Scientist: The target is an OmpA family protein from Thioalbus denitrificans: MPRDRLPPLHTVLFDFAEDQPSGAQLRALQRVAGDLEPGRCLVITGYTDDIGPRAYNDALAFRRAKDVADHLVEAGNDGRLFRVEGWGCQDYLASNEHREGRALNRRVEIRYAGPGPEGERQG

The starting minibinder has 73 residues: PIVYEYKADKNGKSLKDEEFLKWLERFLAQTIEEYRKELKKILKKQFPSPEEVERREKQFERAYKKFKKRRKR

The predicted pose of the binder on its target:
Amino acid sequence: MPRDRLPPLHTVLFDFAEDQPSGAQLRALQRVAGDLEPGRCLVITGYTDDIGPRAYNDALAFRRAKDVADHLVEAGNDGRLFRVEGWGCQDYLASNEHREGRALNRRVEIRYAGPGPEGERQG
Amino acid sequence: PIVYEYKADKNGKSLKDEEFLKWLERFLAQTIEEYRKELKKILKKQFPSPEEVERREKQFERAYKKFKKRRKR
């Protein structure tokens, strides 16, 4: 299903089969965590490459996204409304034919949700 | 796809539905265990090189061990 949305604020990359980012990825995420607009809801979307079964990859994508959300909370973003999504084997950013493309697909994307009618001011 | 909305406390836990989160964690663990049972077979279909299959198996097993260490049951 096509997704009509703005580019992510930040993208966190993951190694094969890992549900936690490397130290370099975590350091970048911590900088972003400090710059997030107060009171905005966050959409955290995980993705995988095409290796392995769909059910496993949906679970892995979700765990990646949840881990990123947990790090954001630990960095002072508790109390926000989070939408955490895992989209295994879908919405590839690059070709899965080569190692480099697969590495780009193993990712979590961070976006704001709007403060619209569902958006609660988070304290 | 798996989707969940929640308001996070300081520990990252849901403020909304702990029973759903417990079920979800068990489901996630189950998919990992099921894939692990078929790991070599699936990797051989997706990687022609035996060396690459072995490398990917080692990567998966390292990640699996980390996952098991963190899991509370």
């Amino acid at each position: 299903m096509p997704r009509d949305r703005l580019p992510p604020l930040h993208t966190v990359l993951f190694d094969f089969a890992e549900d936690q980012p490397s130290g370099a990825q975590l350091r970048a995420l911590q900088r972003v965590a400090g710059d997030l607009e107060p009171g905005r809801c966050l959409v955290i979307t995980g993705y995988t490459d095409d290796i392995g079964p769909r059910a496993y990859n949906d679970a892995l994508a979700f765990r990646r996204a949840k881990d990123v959300a947990d790090h954001l909370v630990e960095a002072g973003n508790d109390g926000r409304l989070f939408r955490v999504e895992g989209w295994g084997c879908q919405d590839y950013l690059a070709s899965n034919e080569h190692r480099e493309g697969r590495a780009l697909n193993r990712r979590v994307e961070i976006r704001y949700a709007g403060p619209g009618p569902e958006g609660e001011r988070q304290g | 796809p798996i989707v969940y909305e929640y308001k996070a406390d300081k520990n990252g836990k849901s403020l909304k539905d702990e029973e759903f989160l417990k079920w979800l964690e068990r489901f996630l663990a189950q998919t990992i265990e099921e894939y692990r049972k078929e790991l070599k077979k699936i990797l051989k279909k997706q990687f022609p090189s035996p060396e690459e299959v072995e490398r990917r198996e080692k990567q998966f097993e390292r990640a699996y061990k980390k996952f098991k260490k963190r899991r509370k049951r």

Where does it sit?

Colleague: Its strand pairs with the target's strand from Gly79 to Gly86. Its first helix covers the target's Ile51 loop and the helix carrying Tyr56 and Phe62, while its second reaches the target's Phe16 loop. All structures and binding effects here are computed, not measured.

Scientist: Would you expect Y35F to destabilise the complex?

Colleague: No, it is likely stabilised. In the first helix, Phe35 keeps tyrosine's contacts with target Gly52, Pro53 and Tyr56 and adds Ile51. This largely nonpolar patch may suit a ring without a hydroxyl. This design becomes the parent, the basis for further changes.

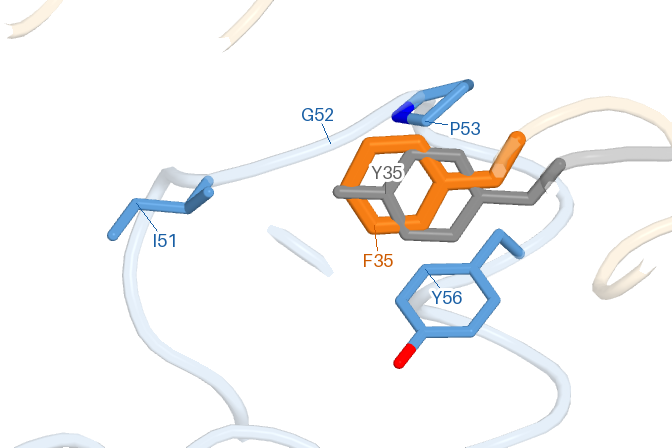
Y35F, with the old side chain gray, the new one orange, and target Ile51, Gly52, Pro53 and Tyr56 blue. The close-ups each come from a single predicted structure, whose polar contacts are dashed; the text counts only contacts that most of the models share.

Scientist: Would F27Y with L43K hurt binding?

Colleague: Yes, it's predicted to hurt badly. In the parent's first helix, Phe27 rests on target Ala55 and Ala59, and Leu43 grazes Ile51. Both replacements add polarity, but the new binder can't be placed reliably, so the cause is unclear.

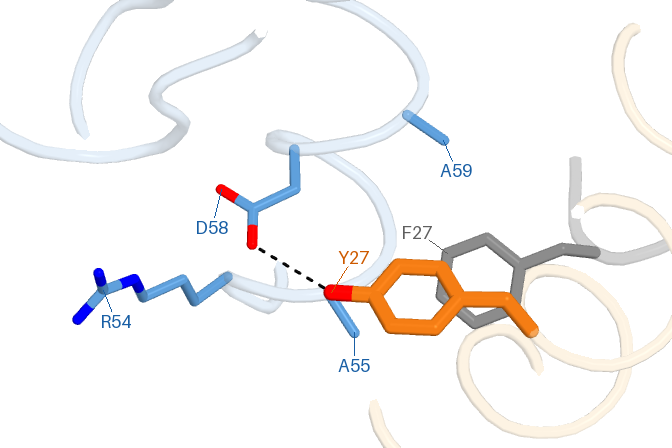
F27Y beside target Ala55 and Ala59.

Scientist: With I2N and F35L, would the binder hold on more firmly?

Colleague: No, far less firmly, by prediction. Ile2, in the parent's strand, lies against target Asp58 and Phe62, and binder Phe35 covers the Pro53 patch. No trustworthy arrangement emerges, so lost hydrophobic packing is only a guess.

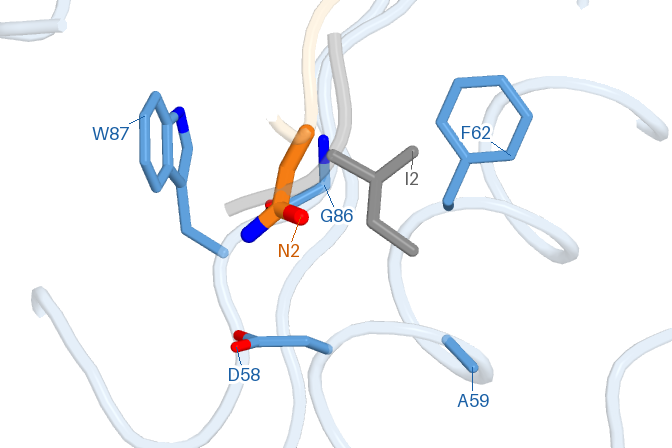
I2N beside target Asp58, Phe62 and Gly86.

Scientist: What is the impact of F20M with L28A?

Colleague: Predicted binding strength falls sharply. Met20 keeps target Phe62 and adds Lys66, but Ala28 loses leucine's contacts with target Ala59 and Arg63. Binder Thr31 and Ile32 also leave target Tyr56, suggesting the first helix sits less snugly.

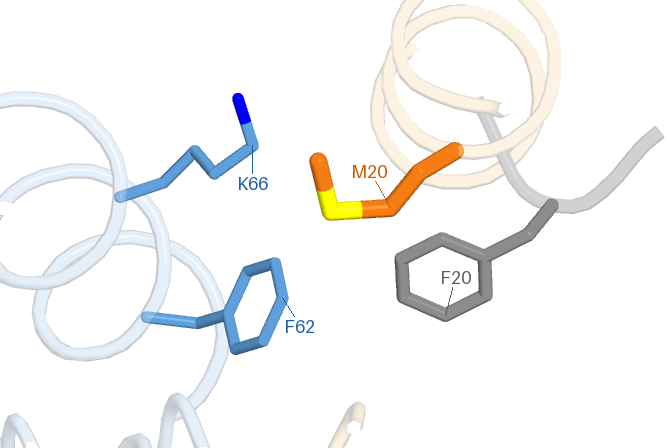
F20M beside target Phe62 and Lys66.

Scientist: Would you expect F27K with R56H to loosen the hold?

Colleague: No, the modelled hold tightens. Lys27 only brushes target Ala59, giving up phenylalanine's packing. In the second helix, His56 keeps target Phe16 without placing arginine's positive charge near target Arg102 and Arg106. Less repulsion is plausible, though neither change is isolated. Both enter the parent.

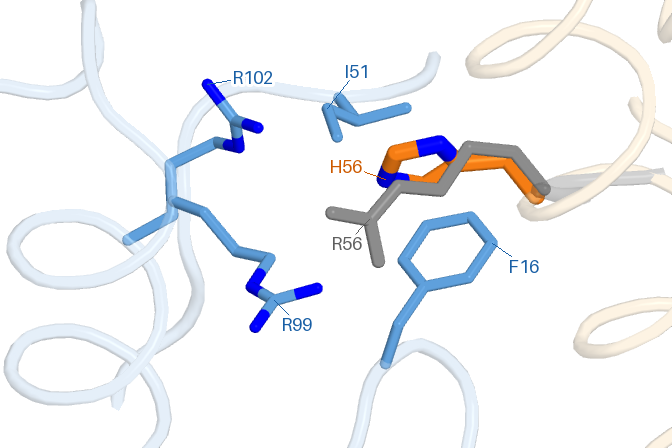
R56H beside target Phe16, Arg99 and Arg102.

Scientist: If K27L goes in, is the complex more or less stable?

Colleague: About equally stable, as computed. Leucine restores packing on target Ala59 without evident benefit, so lysine itself seems inessential. The parent keeps Lys27.

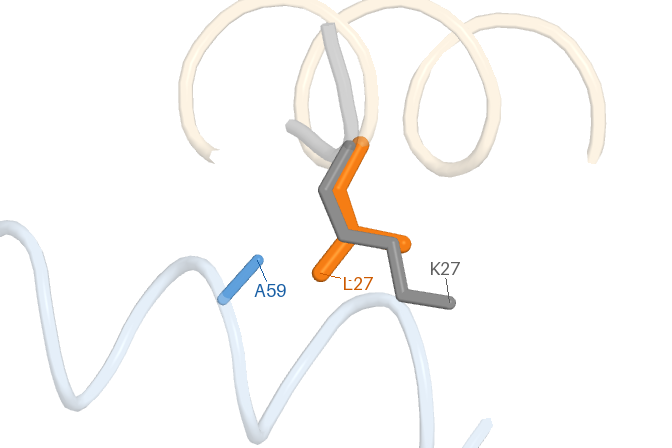
K27L beside target Ala59.

Scientist: Would Y6T with Q59V destabilise the complex?

Colleague: Yes, it is likely destabilised. Thr6 keeps the strand's backbone hydrogen bond to target Phe82 but loses the ring's packing on Phe82 and Val84. Binder position 59 touches target Phe16 either way, making the missing ring the likelier cause.

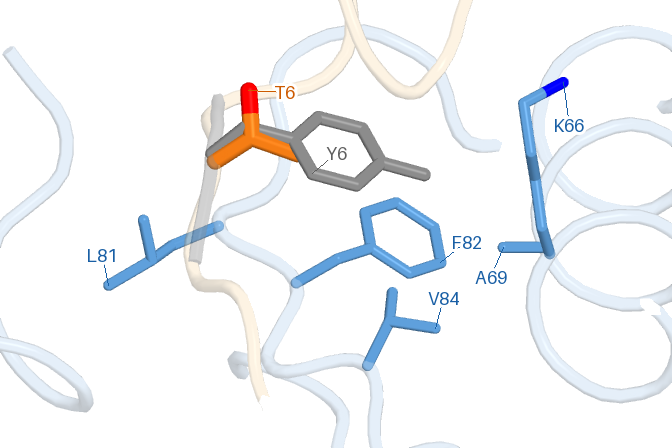
Y6T beside target Phe82 and Val84.

Scientist: Would P1L hurt how the binder sticks?

Colleague: Yes, it's predicted to hurt. At the binder's tip, leucine keeps proline's contact with target Trp87 and adds a backbone hydrogen bond to Asp58. The contacts don't explain the loss.

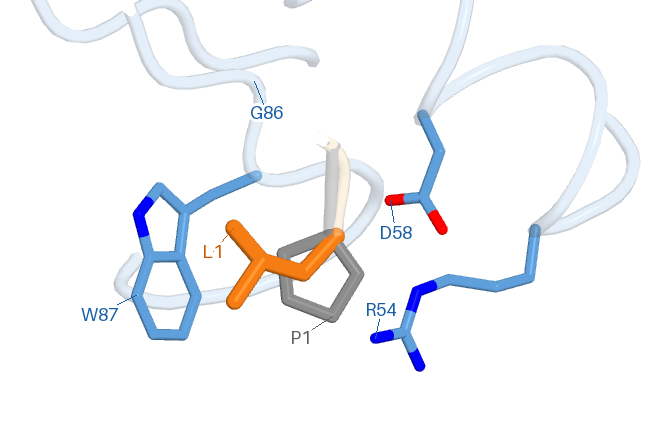
P1L beside target Asp58 and Trp87.

Scientist: Would Y4F with L43K give a firmer hold?

Colleague: No, a much weaker one is predicted. Phe4 preserves the strand's packing on target Phe62 and backbone bond to Val84. Lys43 loses leucine's faint touch on target Ile51, and contacts elsewhere with target Ala55, Ala59 and Asp70 disappear. That hardly explains so large a drop.

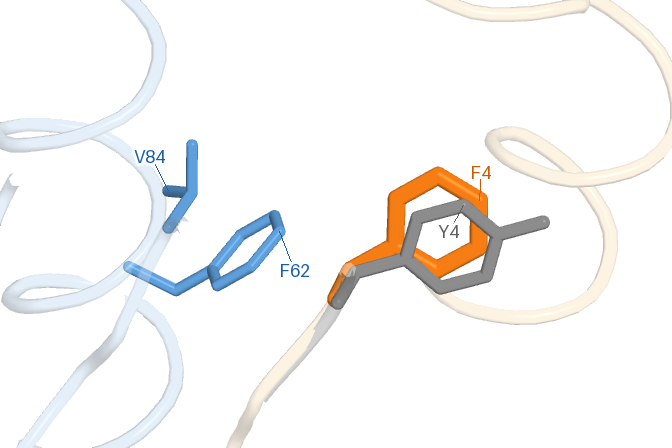
Y4F beside target Phe62 and Val84.

Scientist: How does I2Y affect binding strength?

Colleague: Computed strength decreases. Tyrosine touches target Asp58, Ala59 and Phe62 just as isoleucine does, but binder Ser14 and Leu15 lose target Asp70 and Lys66. Perhaps the bulkier ring shifts how the binder sits.

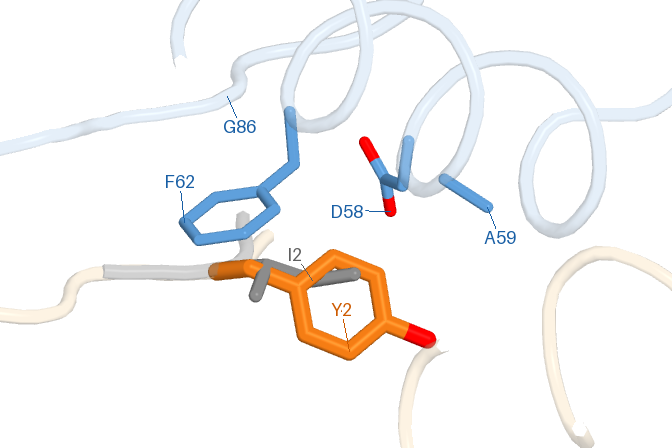
I2Y beside target Asp58, Ala59 and Phe62.

Scientist: Would L15F with L21I loosen the hold?

Colleague: Yes, it's expected to loosen. Both parent leucines touch target Lys66. Phe15, in the loop, keeps that contact and adds target Phe62, while Ile21 loses it. Isoleucine's branching may also suit the first helix less, but the effects can't be separated.

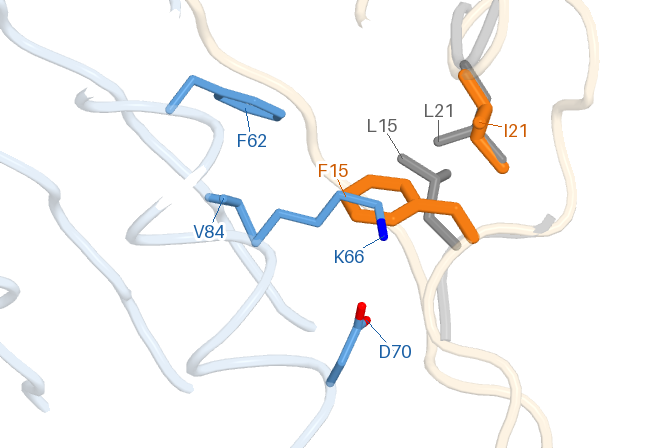
L15F and L21I beside target Phe62 and Lys66.

Scientist: With A8Y, is the complex more or less stable?

Colleague: Less stable, by prediction. Ala8 ends the binder's strand against target Val73, Asp78 and Phe82. Tyrosine keeps the backbone pairing and hydrogen-bonds to target Asp70, but loses Asp78, while binder Ser14 loses its own bond to Asp70. The ring may displace that loop.

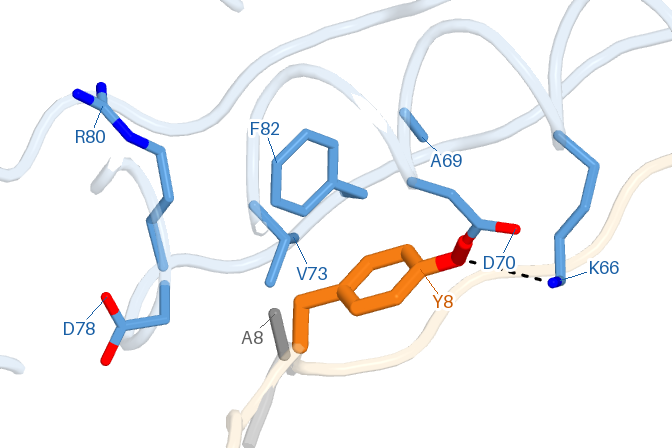
A8Y beside target Asp70, Val73 and Phe82.

Scientist: Would you expect Y6W with A8W to destabilise the complex?

Colleague: Yes, that's the prediction. Trp6 packs against target Phe62, Lys66 and Val84, and Trp8 against target Val73 and Phe82, but their backbone bonds to Gly79, Arg80 and Phe82 vanish. The large rings seem to pry the strands apart.

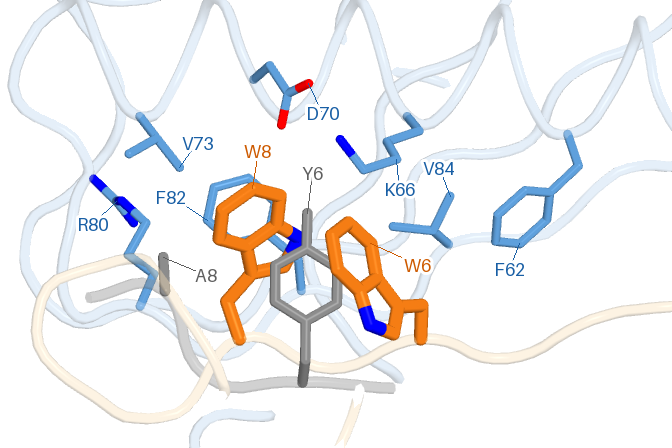
Y6W and A8W beside target Phe62, Val73 and Phe82.

Scientist: Would A8F with H56T hurt binding?

Colleague: Yes, it's predicted to. Phe8 still touches target Val73 and Phe82 but loses the backbone bonds to Gly79 and Arg80. Thr56 retains histidine's contact with target Phe16, so suspicion again falls on bulk at position 8.

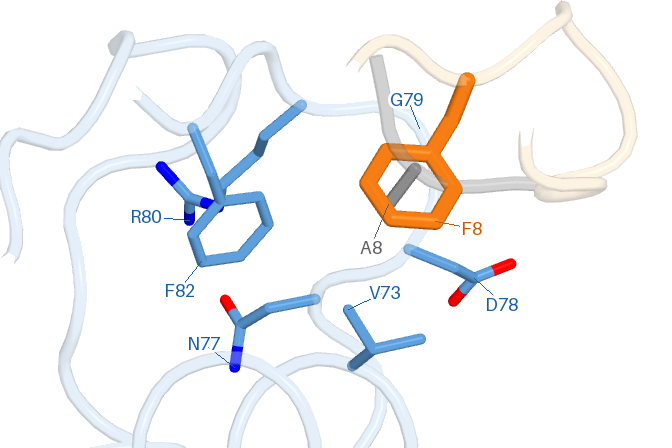
A8F beside target Val73, Gly79, Arg80 and Phe82.

Scientist: With K66Y, would the binder hold on more firmly?

Colleague: No, about as firmly as before in the prediction. The binder's own Lys66, in its second helix, forms a salt bridge with target Glu18, whereas tyrosine finds no lasting partner. That bridge apparently contributes little. The parent stays.

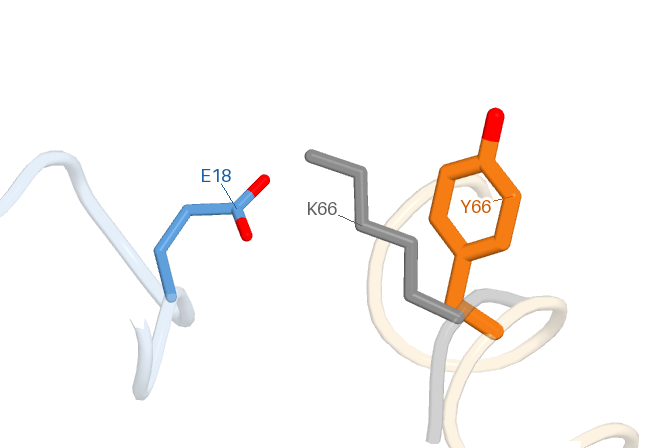
K66Y beside target Glu18.

Scientist: What is the impact of L15K with I42T?

Colleague: Predicted strength is essentially unaffected. Lys15 gives up leucine's contact with target Lys66, and Thr42 trades packing on target Pro53 for a glancing touch on Gly52. Those contacts seem dispensable, but neither change is kept.

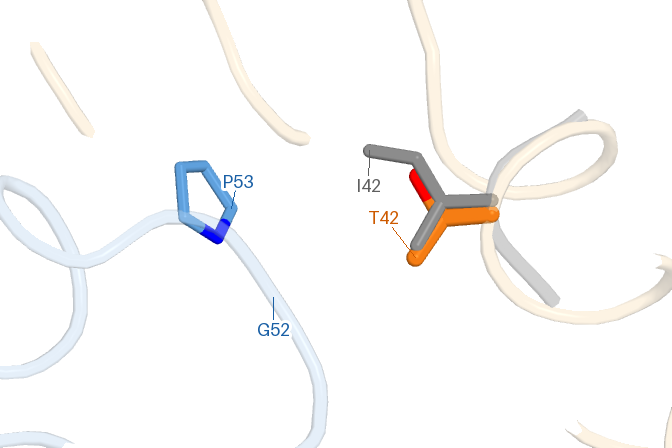
I42T beside target Gly52 and Pro53.

Scientist: Would I32V with L43N loosen the hold?

Colleague: Yes, the modelled hold loosens greatly. The parent's Ile32 meets target Tyr56, and its Leu43 skims target Ile51. Both changes remove nonpolar surface from the first helix, but there is no dependable bound structure to interpret.

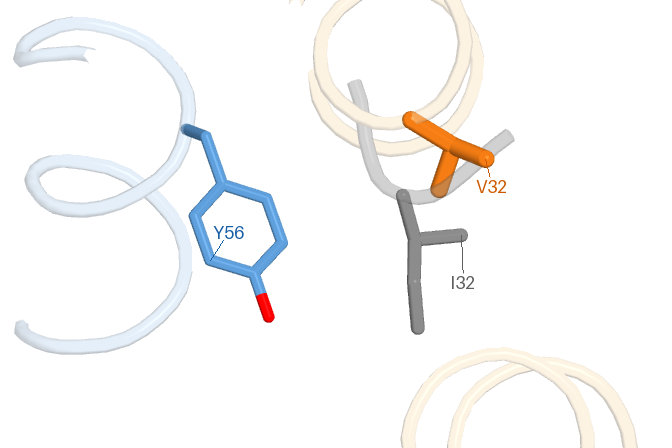
I32V beside target Tyr56.

Scientist: If I2F and D9G go in, is the complex more or less stable?

Colleague: Likely less stable. Phe2 keeps isoleucine's contacts, and Gly9, like aspartate, hardly reaches target Asp78 and Gly79. Farther off, binder Phe35 loses target Ile51, and binder Gln46 its hydrogen bond to target Asp50. Ring bulk or a floppier loop could be responsible.

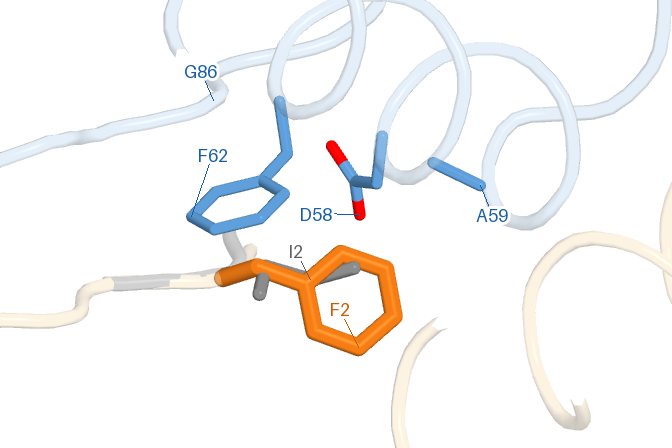
I2F beside target Asp58, Ala59 and Phe62.

Scientist: Which design comes out best overall?

Colleague: The one with Y35F, F27K and R56H, predicted to bind far better than the start, with a confidently modelled interface: PIVYEYKADKNGKSLKDEEFLKWLERKLAQTIEEFRKELKKILKKQFPSPEEVERHEKQFERAYKKFKKRRKR

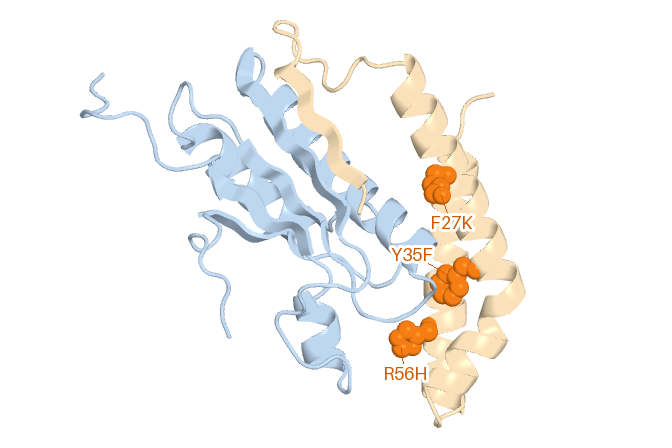
The final complex, with the target pale blue, the binder pale orange and side chains differing from the start as orange spheres.

Scientist: So what does this target want from a binder?

Colleague: The predictions favor a strand paired along target Gly79 to Gly86, with compact, hydrophobic isoleucine at binder position 2, tyrosine at 6 and small alanine at 8. Every design with an aromatic ring at 2 or 8 fares worse.

They also favor a nonpolar helix face, with binder Leu28 against target Ala59, Ile32 against target Tyr56, and Phe35, rather than tyrosine, on the target's Ile51 loop. Every design making binder Leu43 polar fares far worse, although always alongside another change.

Near target Arg102 and Arg106, they suggest avoiding positive charge, with mostly neutral histidine at binder position 56. Binder positions 42 and 66 look more forgiving, and an added contact alone is no guarantee of stronger predicted binding.